Mutants of a minibinder against a Nostocales TNase-like domain-containing protein

Target sequence: MELVNFVLILATIVGVIDKDTIRVTNDEGQTAVVSLACINIPETVPKADRVAATARVKELLPSGTPIVIRTRGITDQKQKLPVGEIFVDNRSVNLRLVEEGQAVVDAVYLDDCDENKTQLLIAEANAKNKRLGLWKYLNPRNSKN

Starting binder, 63 residues: MDPEARRRAEEIVEEMKDTNLGYLIITVDDDKGLAYVFLARPDENGIQRIVKAVVMPKEALNQ

Predicted complex (target, then binder):
């Protein structure tokens, strides 16, 4: 028997704490902090670009937004936080950020996002090719003008 | 309820014991075409417990 597990958490956004760290609550007043799974805003890009990407995360996840968090129960070893994929209206915010070039795929945890793995990689390749968001820095255009 | 699916769900509850939110654990058995769904919630003392379990065809998750 091969079993595949995942966890769904129904929650409401309280706020974005950091570029990839989200505070959430439920209708019983309980709170938790979750890290965005399978994506990253690299520290190697300029600060202005990291700030813009973080602002985009805040725009997509305003306080009071109902969400579903999907996770495999994995804890980020660095931050000791659960990692999850956040859905608003059945659409993955993690995927949306990659599509816009405001986050890159984090290959270290990619198996934790098997359901969206192919979509994440395609979205990243497209954002890279079009030099969207962070890819203006990470994939600089050839200087032949 | 499949005893291995229940055992795996209990392991997840222990790993997520510091989570303050209620949640669903969904276990898919592709060989049998079944999904086992467990509802976990903290009790009055904040201890995570499975409080409901159901079995359904895995296609029902696409609803």
């Amino acid at each position: 028997m091969e079993l595949v597990n995942f966890v769904l958490i129904l929650a409401t956004i309280v706020g974005v704490i950091d570029k990839d760290t989200i505070r959430v609550t439920n209708d019983e007043g309980q709170t938790a902090v979750v890290s965005l799974a399978c994506i990253n805003i690299p520290e190697t890009v300029p600060k202005a670009d990291r700030v813009a990407a973080t602002a985009r995360v805040k725009e997509l996840l305003p306080s009071g937004t109902p969400i579903v968090i999907r996770t495999r129960g994995i804890t980020d070893q660095k931050q000791k936080l659960p990692v999850g994929e956040i859905f608003v209206d059945n659409r993955s915010v993690n995927l949306r950020l990659v599509e816009e070039g405001q986050a890159v795929v984090d290959a270290v945890y990619l198996d934790d996002c098997d359901e969206n793995k192919t979509q994440l990689l395609i979205a990243e390749a497209n954002a890279k090719n079009k030099r969207l968001g962070l890819w203006k820095y990470l994939n600089p255009r050839n200087s032949k003008n | 309820m499949d005893p291995e699916a229940r055992r795996r769900a209990e392991e997840i509850v222990e790993e997520m014991k510091d989570t303050n939110l209620g949640y669903l654990i969904i276990t898919v058995d592709d060989d049998k075409g079944l999904a086992y769904v467990f509802l976990a919630r903290p009790d009055e003392n904040g201890i995570q417990r499975i409080v409901k379990a159901v079995v359904m065809p895995k296609e029902a998750l696409n609803q």

The site lay on the target's N-terminal strands and nearby loops. The binder's first strand paired with the target, its Leu24, Ile26 and Val28 forming backbone hydrogen bonds to target Leu8, Phe6 and Val4. Its first helix rested on target Leu3, Asn5, Val7 and Gly73, and the following loop reached target Ile9, Asn26 and Gln30 to Ala32. All structures here were predicted, and every binding outcome was computed from them rather than measured.

Mutant 1. N20Q left predicted affinity about the same as in the starting design. Binder Asn20, in the loop after the first helix, had hydrogen-bonded to the backbone of target Thr31. The longer glutamine lost that bond but kept the one from its own backbone to target Gln30, suggesting that the Thr31 bond contributed little.

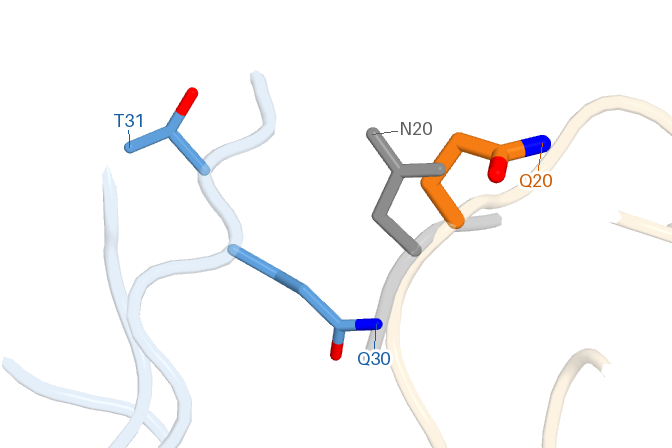
N20Q beside target Gln30 and Thr31, with the old side chain in gray, the new one in orange and target residues in blue. These views use one predicted model apiece and draw its polar contacts as dashes; the text follows the consensus of the predictions, so the two can differ.

Mutant 2. With K32F, predicted affinity held steady. The binder's loop lysine had only grazed target Met1, and phenylalanine found no lasting partner, so the added hydrophobic surface apparently had nothing to bury itself against.

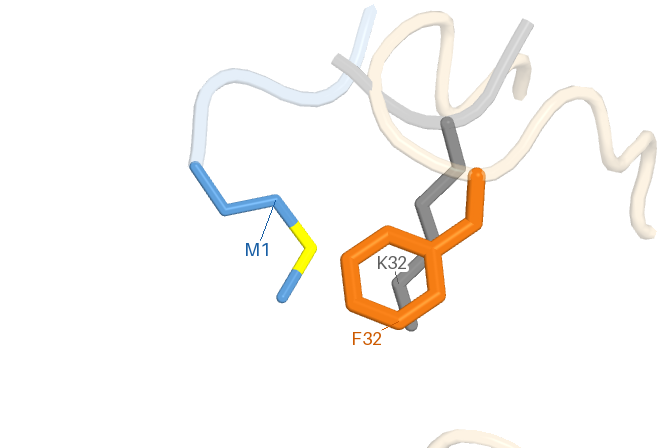
K32F near target Met1.

Mutant 3. L21S decreased predicted affinity sharply. Binder Leu21 had reached from its loop into a patch formed by target Ile9, Asn26, Gln30, Thr31 and Ala32, and with serine the binder could not be placed reliably. A small polar side chain probably could not cover the nonpolar surface that leucine had buried.

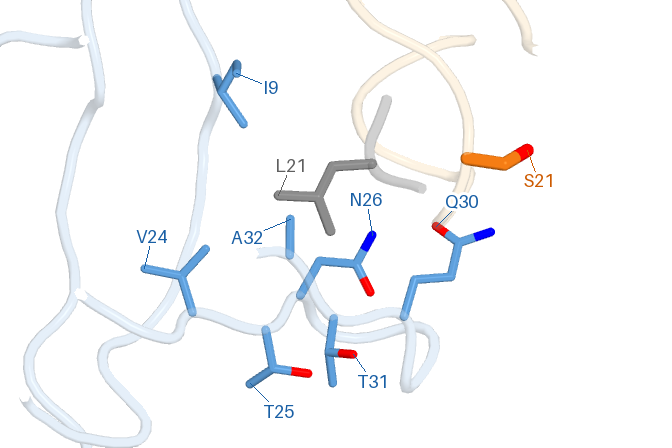
L21S laid onto the earlier pose, among target Ile9, Val24, Thr25, Asn26, Gln30, Thr31 and Ala32.

Mutant 4. D30N increased predicted affinity and became the running best. Binder Asp30, in the loop after the first strand, had brushed target Glu2; asparagine brushed both Glu2 and Val4, while binder Leu21 lost its packing against target Asn26. These contacts hardly explained the gain, though removing a negative charge near a glutamate may have eased repulsion.

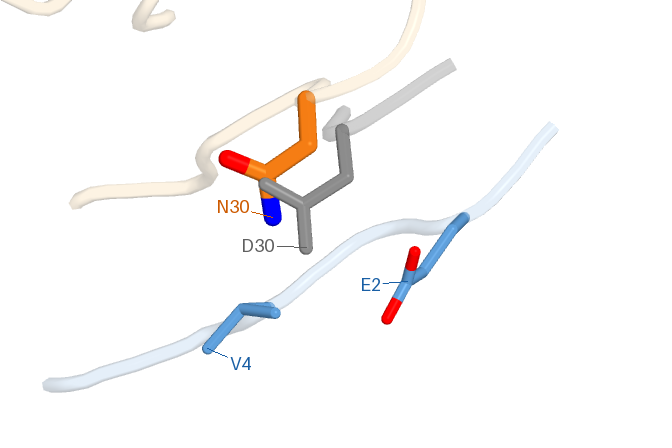
D30N beside target Glu2 and Val4.

Mutant 5. I25V made no appreciable difference to predicted affinity and was not kept. Either side chain at this binder strand position only skimmed target Phe6 and Val7, so the missing methyl group seemed dispensable. Binder Thr27 also lost its contact with target Asn5, at no evident cost.

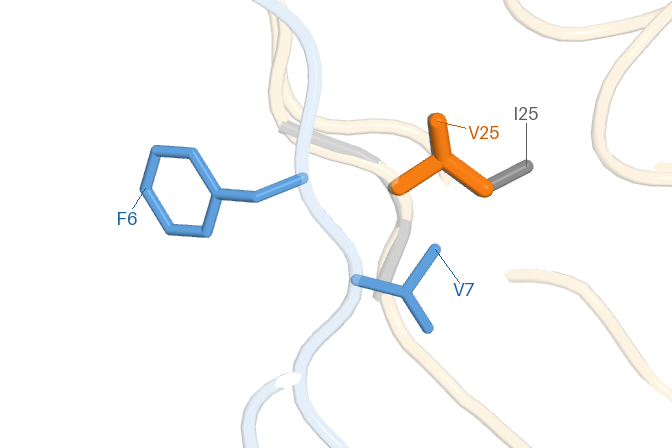
I25V alongside target Phe6 and Val7.

Mutant 6. After V28Y, predicted affinity decreased. The binder strand kept its backbone bond to target Val4, and the tyrosine added packing against target Phe6, so the contacts did not account for the loss. One possibility was that compact, beta-branched valine supported the paired strand better than a bulky ring.

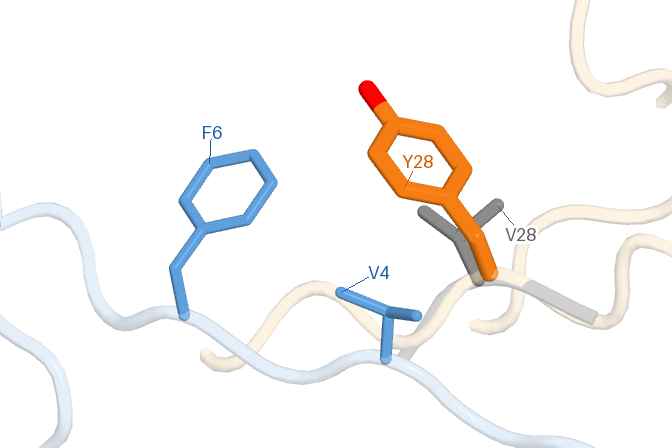
V28Y with target Val4 and Phe6.

Mutant 7. T19F brought an increase in predicted affinity and joined D30N in the running best. Threonine in this binder loop had scarcely reached target Pro82, whereas phenylalanine settled against Ile9, Ala32 and Pro82. Burying the ring on this nonpolar patch was the likely benefit. Binder Ile12 also gained packing with target Val7, and binder Leu21 regained it with target Asn26.

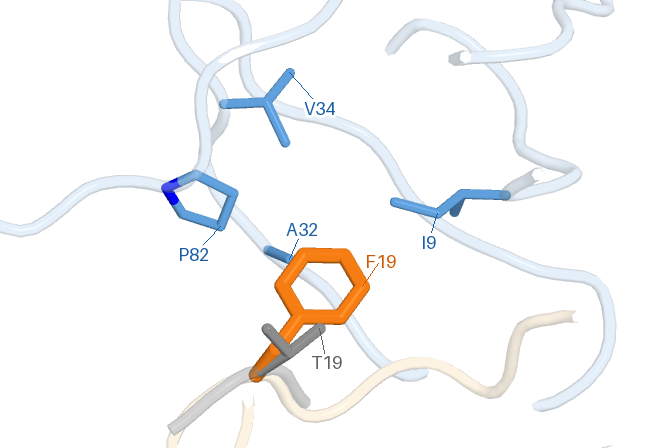
T19F among target Ile9, Ala32, Val34 and Pro82.

Mutant 8. Together, R8N and I12G caused a large decrease in predicted affinity. In the binder's first helix, Arg8 had lain against target Leu3 and hydrogen-bonded to its backbone, while Ile12 had covered target Val7. The mutant yielded no dependable complex. Lost packing and glycine's tendency to loosen helices were both plausible causes, but the two mutations were not separated.

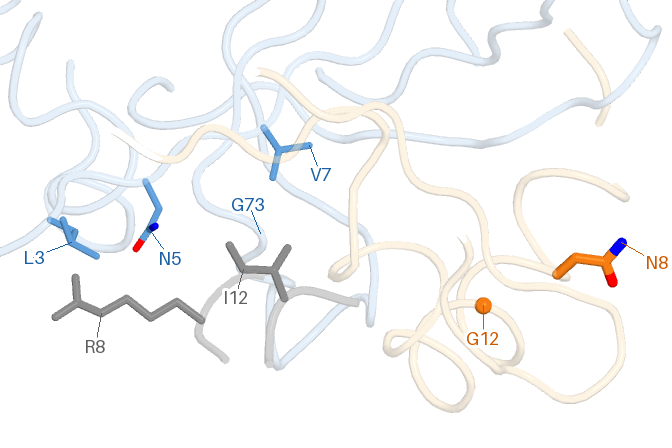
R8N and I12G laid onto the earlier pose, with target Leu3, Asn5, Val7 and Gly73.

Mutant 9. For D31E, predicted affinity was essentially unchanged. Aspartate and glutamate in this binder loop each made only glancing contact with target Met1, consistent with a peripheral position where side-chain length mattered little.

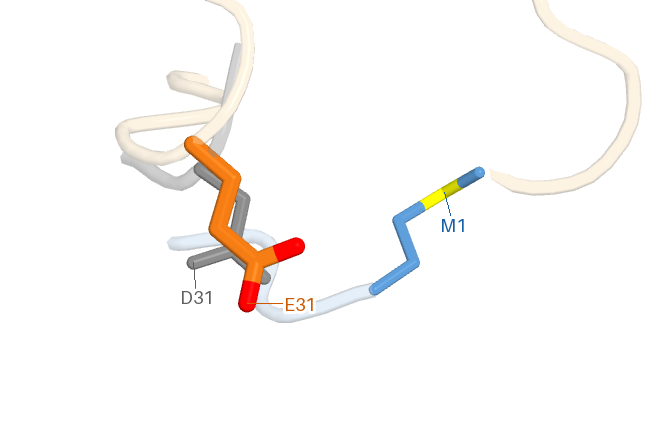
D31E near target Met1.

Mutant 10. D29L decreased predicted affinity greatly. Binder Asp29, at the end of the first strand, had rested on target Leu3; leucine instead formed a backbone bond with target Val4. Binder Arg8 lost its bond to the target Leu3 backbone, and binder Ile12 left target Val7. Farther away, binder Asn20 traded its bond to target Thr31 for one to Gln30, and binder Leu21 picked up target Val24 and Thr25. Such scattered changes suggested that the whole binder had shifted to a poorer fit.

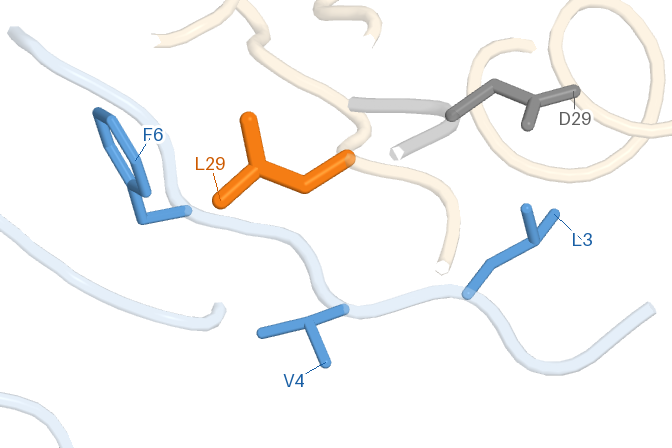
D29L with target Leu3, Val4 and Phe6.

Mutant 11. With I26N came a steep decrease in predicted affinity. Binder Ile26, midway along the paired strand, had shared backbone hydrogen bonding with target Phe6 and nestled against Phe6 and Leu8. The asparagine mutant had no convincing bound arrangement, probably because a polar amide suited neither those hydrophobic neighbors nor the strand conformation.

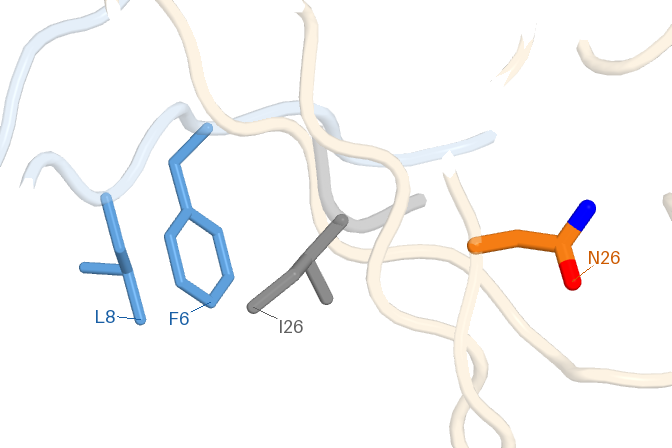
I26N laid onto the earlier pose, beside target Phe6 and Leu8.

Mutant 12. The pair G22Y and L24W decreased predicted affinity by a wide margin. Binder Gly22, in the loop, had lightly touched target Ile9 and Asn26, and binder Leu24 had paired through its backbone with target Leu8. With both enlarged, the binder's placement became uncertain. The rings may have crowded the entry to the strand, or the turn may have needed glycine's flexibility; neither mutation could be singled out.

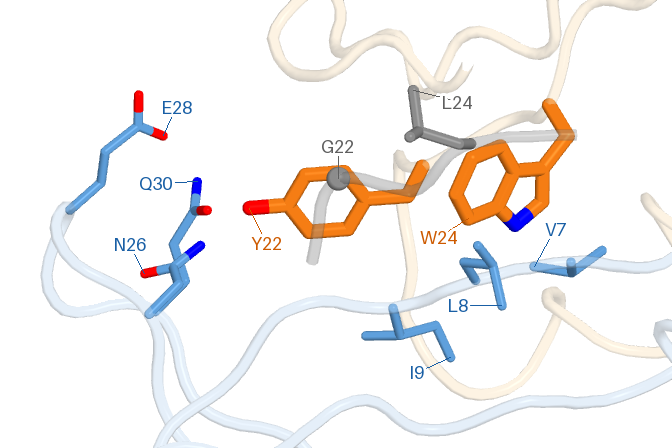
G22Y and L24W laid onto the earlier pose, with target Val7, Leu8, Ile9, Asn26, Glu28 and Gln30.

Mutant 13. D31M left predicted affinity roughly level with the running best. Methionine lost the faint contact that binder Asp31 had made with target Met1 and formed no steady replacement. Taken with D31E, this suggested that neither charge nor length mattered much here.

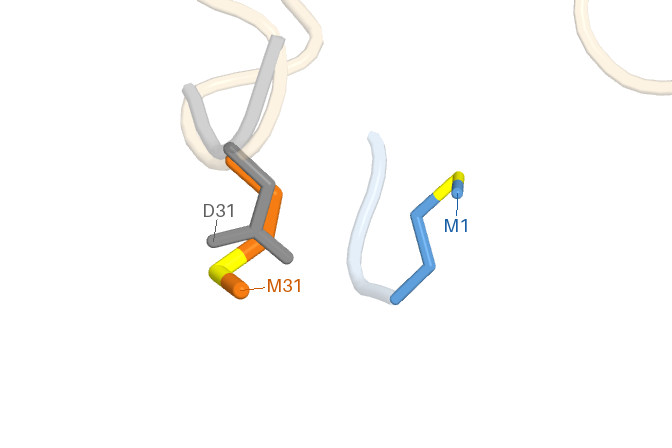
D31M near target Met1.

Mutant 14. F19A produced a large decrease in predicted affinity. Alanine held none of the contacts that binder Phe19 had made with target Ile9, Ala32 and Pro82. Binder Ile12 also came off target Val7, and a new contact between binder Asp2 and target Met1 did not compensate. As with threonine, the side chain was probably too small to span the patch.

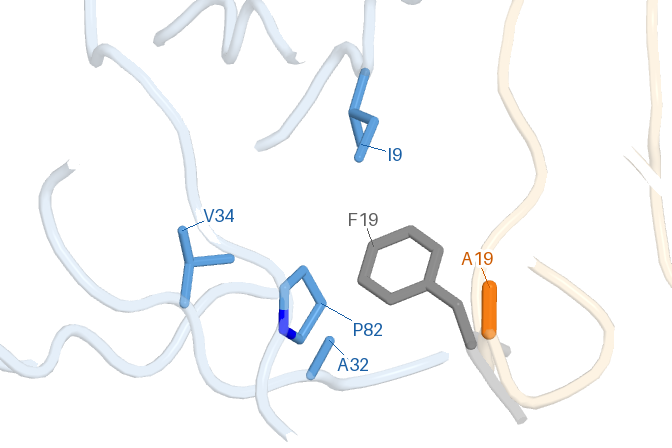
F19A among target Ile9, Ala32, Val34 and Pro82.

Mutant 15. When N20P and I25V were combined, predicted affinity increased, and both entered the running best. Binder Pro20 gave up the hydrogen bond to the target Thr31 backbone and leaned on Ala32 instead. Binder Val25 still only skimmed target Phe6 and Val7, and binder Ile12 lost its packing with Val7. Because I25V had been neutral earlier, proline was the likelier contributor, perhaps by stiffening the loop, but it was never tested alone.

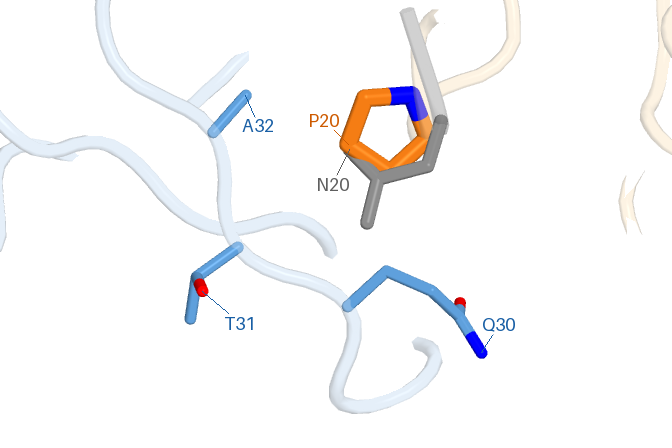
N20P beside target Gln30, Thr31 and Ala32.

Mutant 16. T27I had little effect on predicted affinity, so threonine stayed. Isoleucine kept this binder strand position's contact with target Leu3 and added one with Asn5. Both residues are beta-branched and may have served the strand equally, with little to gain from placing hydrocarbon against a polar asparagine.

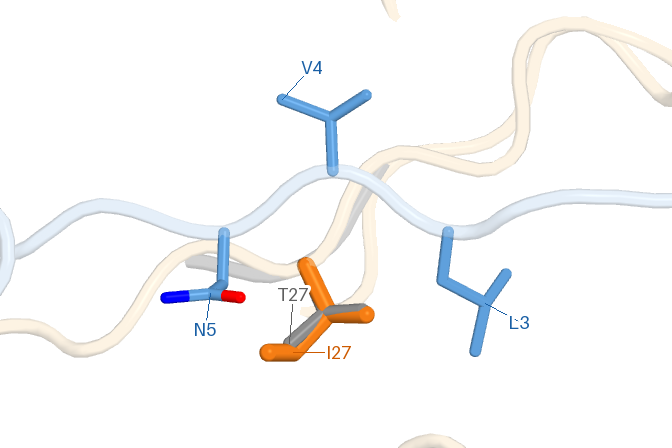
T27I alongside target Leu3, Val4 and Asn5.

Mutant 17. Predicted affinity stayed about the same with I26W, which was not carried forward. Tryptophan preserved the backbone bond to target Phe6 and the packing against Phe6 and Leu8, while binder Leu21 lost contact with target Ala32. Set beside I26N, this implied that hydrophobic character mattered more than exact shape.

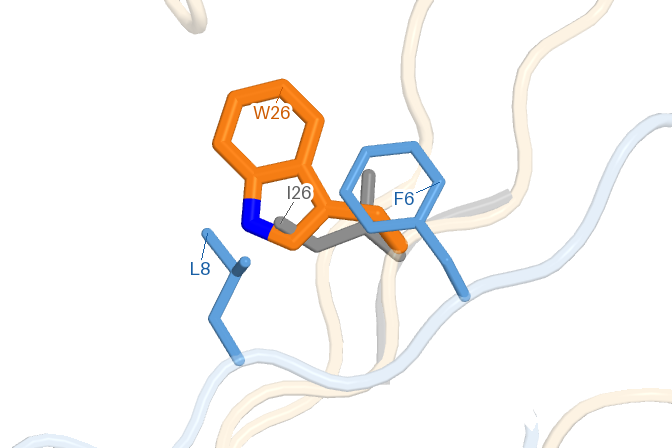
I26W beside target Phe6 and Leu8.

Mutant 18. V28D decreased predicted affinity severely. Binder Val28 had paired with the backbone of target Val4, but with aspartate no trustworthy binding mode emerged. Aspartate is a poor strand former and would have put a charge near target Val4 and Phe6, which may explain why it fared worse than tyrosine had.

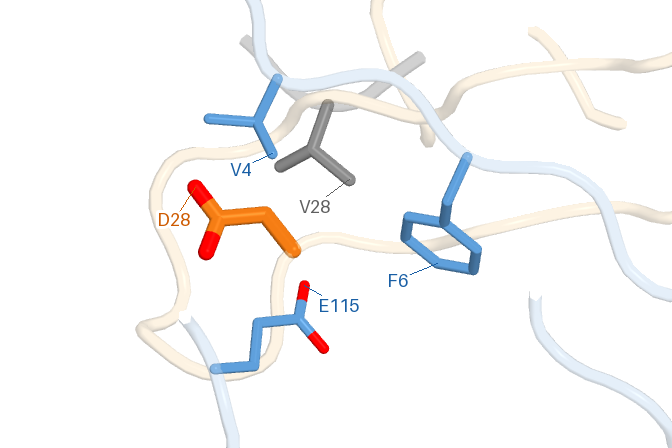
V28D laid onto the earlier pose, with target Val4, Phe6 and Glu115.

The best design overall was mutant 15, carrying T19F, N20P, I25V and D30N. Its predicted affinity was far above that of the start, and its interface was modelled with confidence.

Final binder: MDPEARRRAEEIVEEMKDFPLGYLVITVDNDKGLAYVFLARPDENGIQRIVKAVVMPKEALNQ

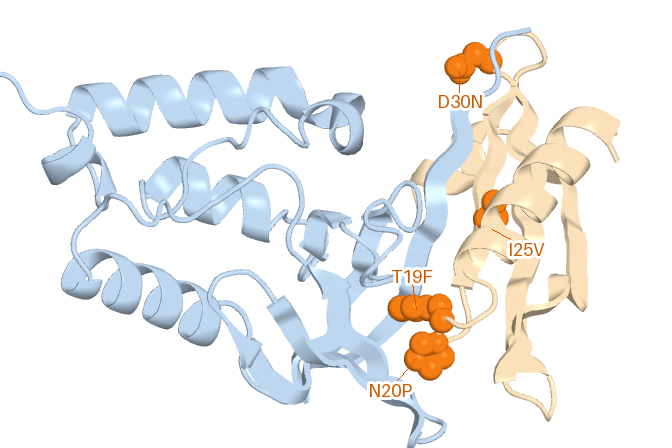
The whole final complex, with the target in pale blue, the binder in pale orange and side chains that differ from the start as orange spheres.

For this target, the predictions favored a binder strand paired through positions 24, 26 and 28 with target Leu8, Phe6 and Val4. Binder position 26 called for a hydrophobic side chain, either isoleucine or tryptophan, and position 28 did best with compact valine. In the preceding binder loop, they favored phenylalanine at 19 over target Ile9, Ala32, Val34 and Pro82, leucine at 21 on the adjoining patch, and probably proline between them. The binder's helix completed the interface, with Arg8 and Ile12 against target Leu3 and Asn5, and Met16 against target Val7, Gly73 and Ile74. At the far end of the binder strand, aspartate was preferred at 29 and neutral asparagine at 30.

The predictions disfavored small side chains at binder positions 19 and 21, asparagine at 26, tyrosine or aspartate at 28, and leucine at 29, as well as shortening 8 and 12 together or placing large aromatics at both 22 and 24. The single mutations tried at binder positions 25, 27, 31 and 32 made little difference. Added hydrophobic bulk raised predicted affinity most clearly where it reached a nonpolar patch that the old side chain had left uncovered.